# Mutations in a nanobody designed against a Paenibacillus AraC/XylS-type protein

The target is an HTH araC/xylS-type domain-containing protein from Paenibacillus.

Target sequence: MREIQSKYGLQDLICWMDVIIQKWMEQTRKEMGEKKSNKLVEQVKHYVEMNYAEEISFEAIAKGLFVHPKYLSQLFKRVTGENFVSYVNGYRIQRAMELLQSGHYMVYEVSEMTGFRNATYFSQVFKMLTGKSPSEVG

Starting nanobody, numbered sequentially along the chain: EVKLVESGGGLVQPGGSLRLSCAASGSLSSFDSVGWYRQTPGKQRDLVADIDDDGVTNYGDSVKGRFTISRDNTKNTVYLQMNSLKPEDTAVYYCYGEKNFSYFYWGQGTQVTVSS

Predicted complex (target, then binder):
């Protein structure tokens, strides 16, 4: 006890405090980084929601956010658990289902209205995500 | 035209292991990333794992530490080593490839069933 007390004086307390401070600084930095990353991903999602019916250039989105496309793609996957193309396809197919169920549109019209440039690809994605072909719904 | 073919699915007991393989008809290097997603009946599909052309991996939270993705460019094949399997891992597993951030290609799927 004496030996331990005499060797754990003020300098040992300062070292221990430095360790605690460094751990706190690292945790705070990590939390701030996660907040910024979530904001970037929400901006990507918002862009898709506002522009899904048009051609979407992921490279242009990344450029407008001042990040590299590969970084943004990996970030999107990490934060959402879903790759960007799959997210866009899911959003477009949800909109396509609503249009087909309205009964007002032909399959090729819905494909174009939801931003698919290839009706064959549209039908494949639709069936993959919903279990049915577009013609079975509309 | 790119074709992806999965194999290695099956029935396994909880705690068991399986190794899935995905053979590509074209070069794997033509994809920006390749990986696996799974579809459980009544649930949305989720990204299991992928690996990009630089070897950077990404895993879903529910499989981190249990699953390992790898690629063998000489065999033109992507692998998913699945360890410590749980009943919640029961799904159809699809190999996929993403090209030019614009196209998503997938295989026919292979069933994995984890049940006692």
């Amino acid at each position: 006890m004496r030996e331990i007390q005499s060797k754990y004086g003020l300098q040992d307390l300062i070292c221990w405090m430095d360790v605690i401070i460094q751990k706190w600084m690292e945790q705070t930095r990590k939390e701030m980084g996660e907040k910024k990353s979530n904001k970037l991903v929400e901006q990507v999602k918002h862009y898709v929601e506002m522009n899904y019916a048009e051609e979407i250039s992921f490279e242009a989105i990344a450029k407008g956010l001042f990040v590299h496309p590969k970084y943004l793609s990996q970030l999107f996957k990490r934060v959402t658990g879903e790759n960007f193309v799959s997210y866009v396809n899911g959003y477009r197919i949800q909109r396509a289902m609503e249009l087909l169920q309205s009964g007002h549109y032909m399959v090729y019209e819905v494909s174009e209205m939801t931003g698919f440039r290839n009706a064959t690809y549209f039908s494949q994605v639709f069936k993959m995500l919903t279990g049915k072909s577009p013609s079975e719904v509309g | 035209e790119v074709k992806l073919v999965e194999s290695g699915g099956g029935l396994v007991q909880p705690g068991g292991s399986l190794r899935l393989s995905c053979a590509a008809s074209g070069s794997l290097s033509s994809f920006d990333s390749v990986g696996w997603y799974r579809q459980t009946p009544g649930k949305q599909r989720d990204l299991v794992a992928d690996i990009d052309d630089d070897g950077v991996t990404n895993y879903g939270d529910s499989v981190k530490g249990r699953f390992t993705i790898s690629r063998d460019n000489t065999k033109n094949t992507v692998y998913l080593q699945m360890n410590s399997l749980k009943p919640e891992d029961t799904a159809v597993y699809y190999c996929y490839g993403e090209k030019n951030f614009s196209y998503f290609y997938w295989g026919q799927g292979t069933q994995v069933t984890v049940s006692s």

All structures and mutation effects are computed, inferred from a model's assessment of the interface rather than measured.

## N58F

With N58F in CDR2, the nanobody is predicted to bind far better than the starting design. The asparagine only grazes target K77, whereas the phenylalanine packs against it. Lysine carries its charge at the end of a long hydrocarbon stem, which probably makes a good surface for an aromatic ring. This variant becomes the baseline.

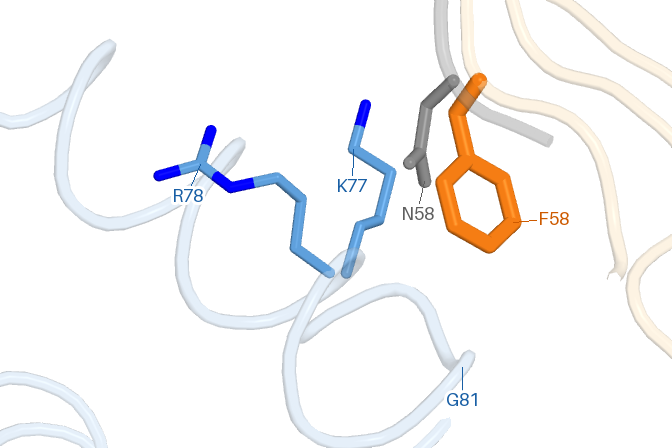
N58F beside target K77, R78 and G81, with the old side chain in gray, the new one in orange and target residues in blue. Each close-up shows one of several predicted models, with close polar atoms joined by dashes; the text counts only contacts that most of the models share.

## Y96W

Y96W in CDR3 gives a poorer predicted binder. The tyrosine rests on target N83 and hydrogen-bonds to it, while the tryptophan hardly makes contact. Binder D52 also loses its hydrogen bond to target Q74. The larger indole may fit badly beside N83, and the baseline keeps Y96.

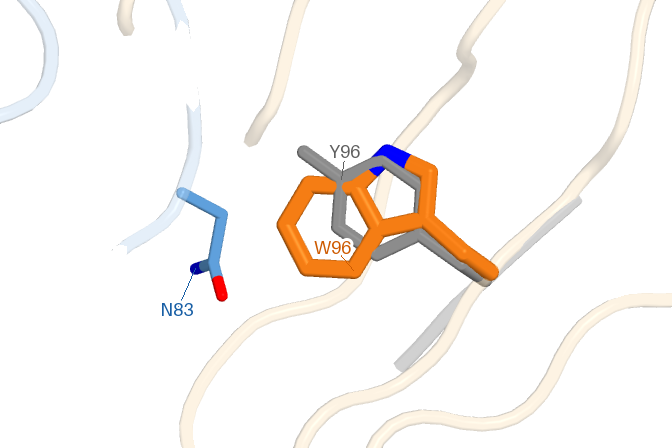
Y96W next to target N83.

## D52Y, F58R and Y96S

Combining D52Y and F58R in CDR2 with Y96S in CDR3 is predicted to destabilize the complex severely. In the baseline, these positions hydrogen-bond to target Q74, pack against target K77 and engage target N83, respectively. The variant cannot be placed reliably on the target, so its contacts are unknown. An arginine near K77 could be repelled, but no one mutation can be blamed, and none is kept.

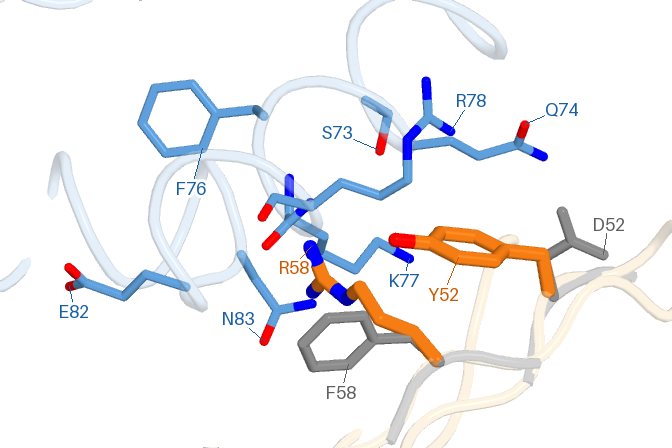
F58R and D52Y, overlaid on the baseline pose, near target Q74, K77 and R78.

## V56T

Predicted binding is essentially unchanged by V56T in CDR2. Threonine has nearly the shape of valine, and both lie against target Q74, so the added hydroxyl seems to offer little. Contacts from binder R45 to target L129 and from binder D54 to target K70 disappear without evident cost. The baseline retains V56.

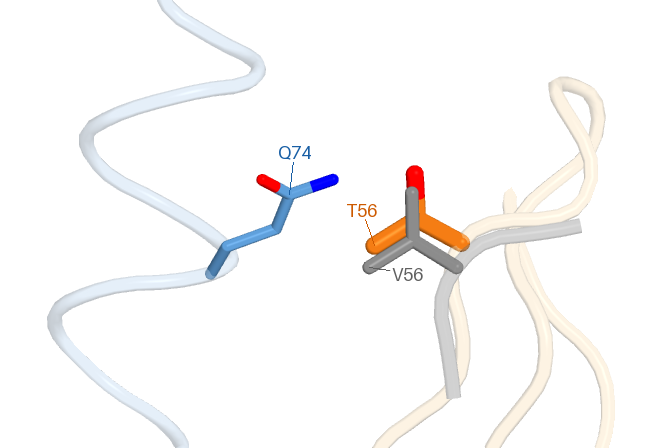
V56T beside target Q74.

## D32Y, E98D and F104D

The variant carrying D32Y in CDR1 with E98D and F104D in CDR3 is a better predicted binder. D32 has no stable partner, whereas Y32 packs against target K70, placing another ring on a lysine. The shorter D98 largely withdraws from target V85. D104 gives up the phenylalanine's packing on target N83, keeps the V85 contact and the backbone hydrogen bond to target Y121, and adds a further hydrogen bond to Y121.

In the binder's framework, Y37 gains a hydrogen bond to the backbone of target N83, while W106 loses contact with target Q124 and V125. The new packing and hydrogen bonds plausibly outweigh the losses, although their contributions cannot be separated. All three mutations enter the baseline.

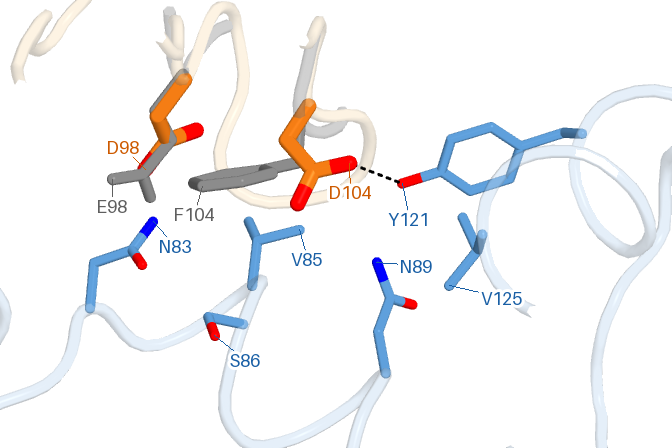
F104D and E98D with target residues including N83, V85 and Y121.

## Y96L, N100S and Y103F

The CDR3 mutations Y96L, N100S and Y103F together yield a much poorer predicted binder. Leucine loses most of the tyrosine's contact with target N83, and S100 loses a marginal contact with target E59. F103 still packs against target Y121. Loss of the ring at position 96 may matter, but these modest changes do not clearly explain so large a drop. The baseline stands.

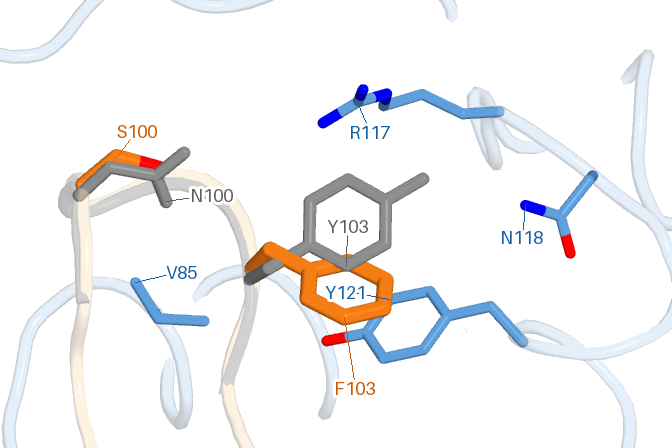
Y103F and N100S near target V85, N118 and Y121.

## D104M

D104M in CDR3 is predicted to bind about as well as the baseline. Methionine trades the aspartate's extra hydrogen bond to target Y121 for packing on target N83, and neighboring contacts with N83 rearrange. Both residues touch target V85 and make the backbone hydrogen bond to Y121, which suggests that a charge is not required here. D104 stays.

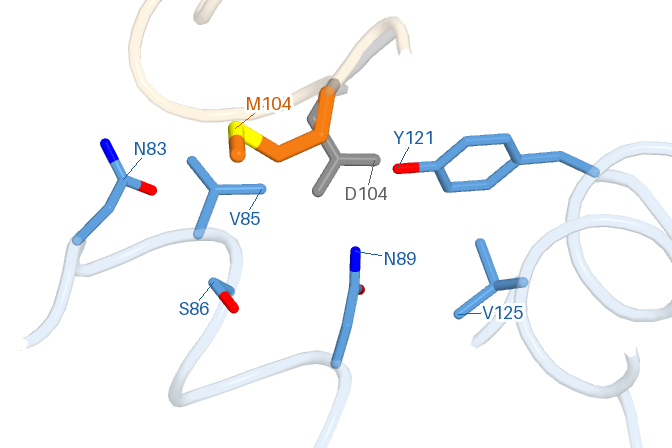
D104M among target N83, V85 and Y121.

## D98E

Restoring the original CDR3 glutamate with D98E makes no appreciable difference to predicted binding. The longer side chain hydrogen-bonds to target N83 and packs against target V85, both of which the aspartate only brushes. Binder D50 also gains a hydrogen bond to N83, and binder F101 exchanges target S73 for E59. Added contacts thus need not help, and E98D is unlikely to account for the earlier gain. The baseline keeps D98.

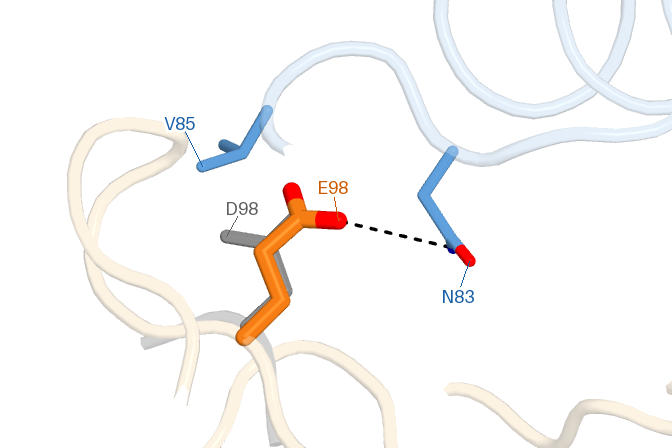
D98E beside target N83 and V85.

## D50E, D54I and Y103W

With D50E and D54I in CDR2 and Y103W in CDR3, the nanobody is predicted to bind far worse. In the baseline, D50 and D54 form salt bridges with target K77 and K70, respectively, and Y103 lies against target Y121. No dependable arrangement emerges for the variant. Lengthening one acid, removing another or enlarging the ring could each contribute, and the set is discarded.

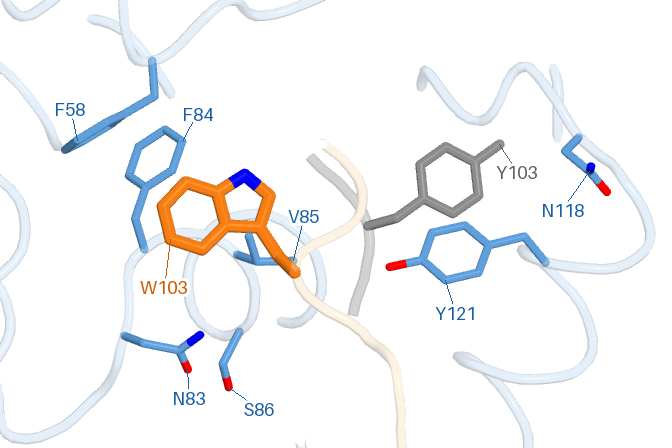
Y103W, superimposed on the baseline pose, near target V85, N118 and Y121.

## Y96H

Y96H in CDR3 is predicted to stabilize the complex. Histidine packs against target N83 as tyrosine does, so the contact changes lie elsewhere. Binder Y32 gains a hydrogen bond to target S73, and binder D98 settles onto target V85, while binder D50 loses its packing on target K77 but keeps the salt bridge. A compact polar ring may let the surrounding residues seat better, consistent with the poorer result for tryptophan. H96 joins the baseline.

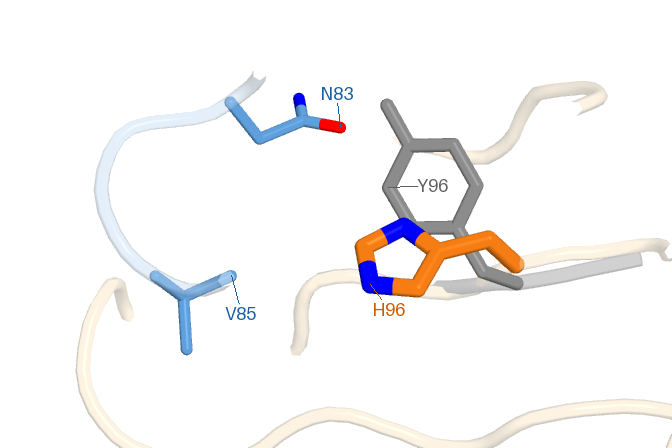
Y96H with target N83 and V85.

## F58I

The CDR2 mutation F58I produces a far poorer predicted binder. The phenylalanine covers target K77 and R78, whereas isoleucine contacts Q74 and R78 and leaves K77. Binder Y37 loses its hydrogen bonds to target N83, and binder R45 loses its bond to the backbone of target M128. New contacts from binder S33, L47 and D52 do not compensate. Together with N58F, this suggests that the site favors a flat aromatic face over hydrophobicity alone. F58 is retained.

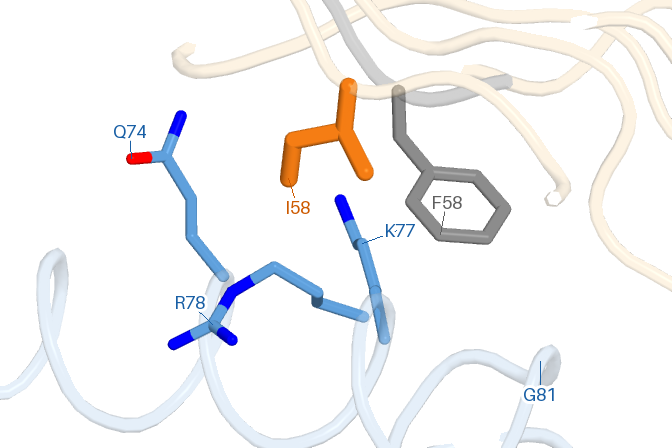
F58I beside target Q74, K77, R78 and G81.

## D54S, F101H and D104L

D54S in CDR2, together with F101H and D104L in CDR3, is predicted to destabilize the complex greatly. Serine reduces the salt bridge with target K70 to a hydrogen bond. H101 still touches the target's F58 but no longer its S73. L104 adds packing on target S86 and keeps only the backbone bond to target Y121. Binder R45 and Y94 also lose contacts with target M128. Since methionine is tolerated at 104, the other mutations may matter more, although none is isolated. The baseline is unchanged.

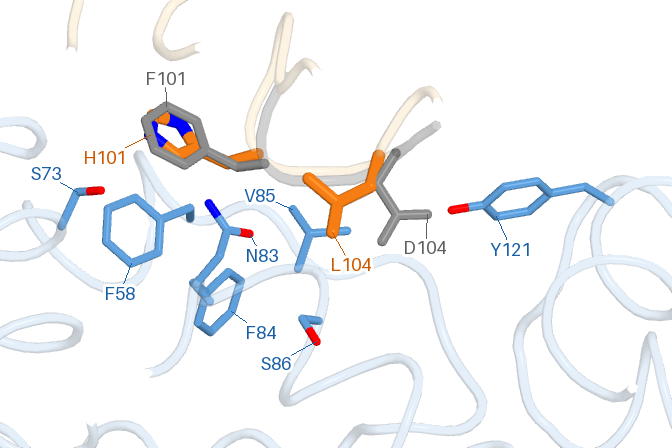
D104L and F101H near target F58, S73, V85 and Y121.

## S33N, D53F and D104G

A variant with S33N, D53F and D104G, one in each CDR, is predicted to bind much worse. Its placement is too uncertain for new contacts to be read. S33 is peripheral in the baseline, but D53F removes an acid paired with target K70, and D104G removes a side chain beside target V85 and Y121. Lost charge pairing and a more flexible CDR3 are possible causes. None of these mutations is carried forward.

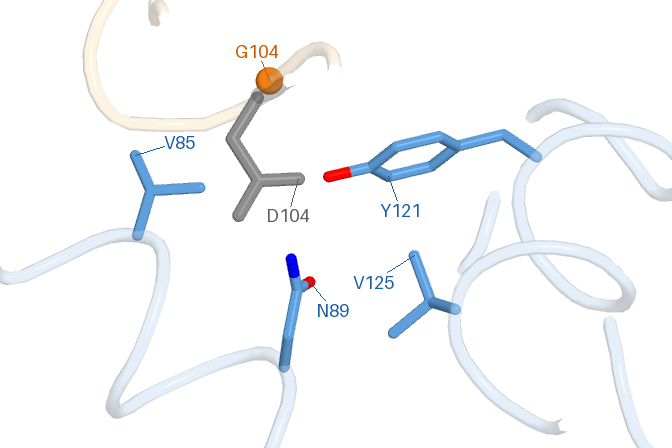
D104G with target V85, N89, Y121 and V125.

## S33Q, D98N and F101I

Predicted binding worsens with S33Q in CDR1 plus D98N and F101I in CDR3. Q33 and N98 gain hydrogen bonds to target K77 and N83, respectively. I101 keeps target F58 but shifts from S73 to F84 and V85. Meanwhile, binder Y32 loses its hold on target K70 and S73. The losses around S73 may outweigh the gains, though the mutation responsible is unclear. The baseline stays as it is.

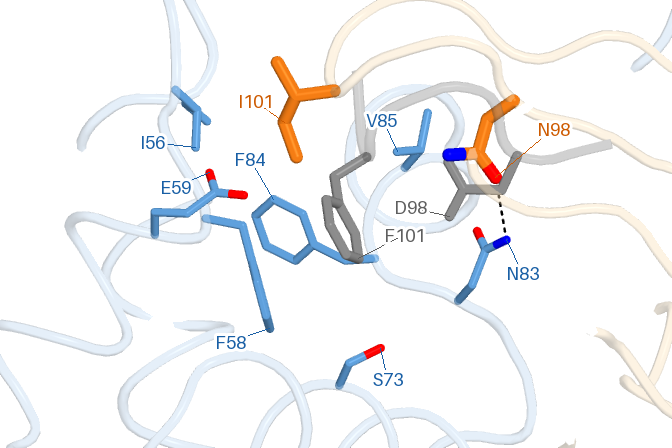
F101I and D98N among target F58, S73, N83, F84 and V85.

## Y32H, D53G and S102T

Y32H in CDR1, D53G in CDR2 and S102T in CDR3 leave predicted binding about level. H32 loses the tyrosine's contacts with target K70 and S73, G53 cannot form the salt bridge to K70, and position 102 remains peripheral. Elsewhere, binder L47 gains a backbone hydrogen bond with target G81, and binder D50 adds contacts with target K77 and N83. Either these gains compensate, or Y32 and D53 matter less than their contacts imply. The mutations are not adopted.

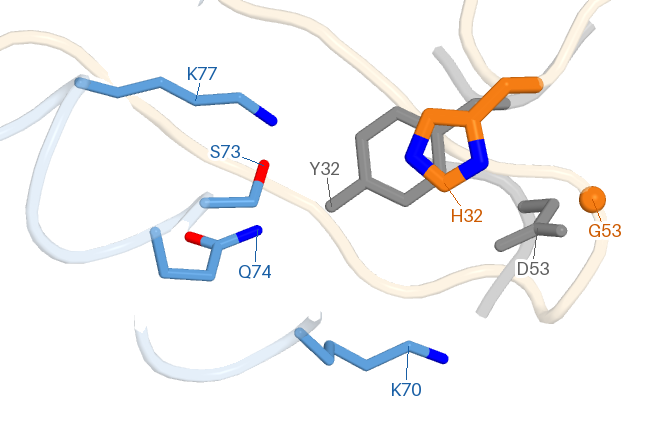
Y32H and D53G near target K70, S73, Q74 and K77.

## Y32M, D50F and F101S

Introducing Y32M in CDR1, D50F in CDR2 and F101S in CDR3 gives a much poorer predicted binder. The model finds no convincing way to seat it. The mutations remove the ring on target K70, the acid paired with target K77 and the ring on target F58 and S73. Given the preceding tolerance at position 32, the changes at 50 and 101 are the likelier causes, but neither is tested alone. The baseline is kept.

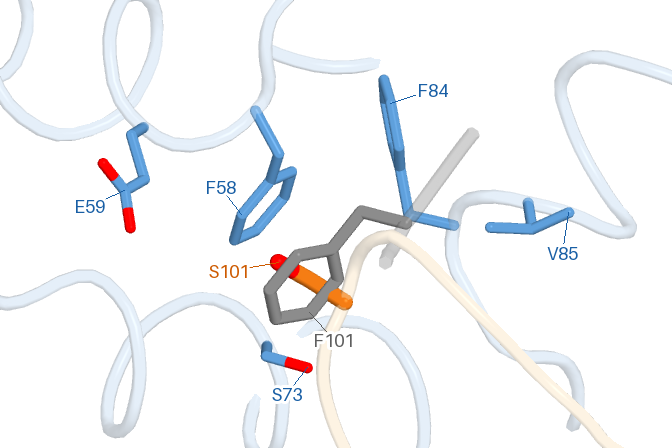
F101S beside target F58, E59, S73, F84 and V85.

## Final design

The best design carries D32Y, N58F, Y96H, E98D and F104D. It is predicted to bind far better than the starting nanobody, and its interface is modelled with confidence.

Final sequence: EVKLVESGGGLVQPGGSLRLSCAASGSLSSFYSVGWYRQTPGKQRDLVADIDDDGVTFYGDSVKGRFTISRDNTKNTVYLQMNSLKPEDTAVYYCHGDKNFSYDYWGQGTQVTVSS

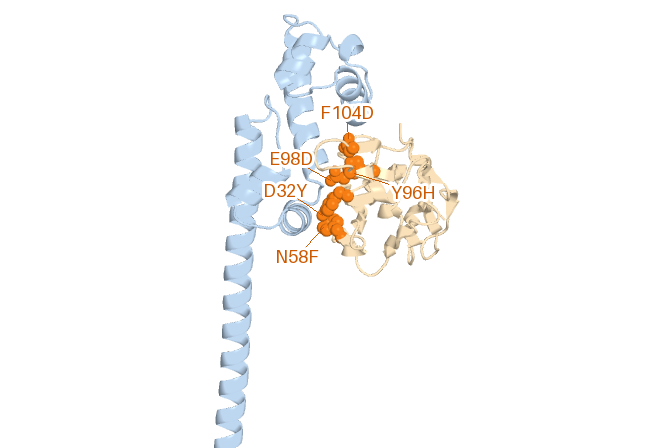
The whole final complex, with the target in pale blue, the binder in pale orange and side chains that differ from the start as orange spheres.

## What the predictions favor

The clearest preferences come from single mutations. At binder position 58, the predictions favor phenylalanine across target K77 and R78, far ahead of asparagine or isoleucine. At position 96, beside target N83, they favor the compact histidine over tyrosine, and tyrosine over tryptophan.

Around these positions, the favored design pairs CDR2 acids with target lysines, D50 with K77 and D53 and D54 with K70. It also sets binder F101 against target F58 and S73, and binder Y103 against target Y121. Support for these residues is less direct, because they change only in combinations. The unmutated framework completes the interface, with Y37 on target N83, L47 around target G81, and R45, Y94 and W106 on target M128.

There is more latitude at binder position 56 (valine or threonine), 98 (either acid) and 104 (aspartate or methionine, both keeping the backbone bond to target Y121). Y32 and D53 are also replaceable in at least one combination. The predictions argue against losing the ring at 58, enlarging the ring at 96, and combining changes to the CDR2 acids with changes to the CDR3 residues that pack on the target.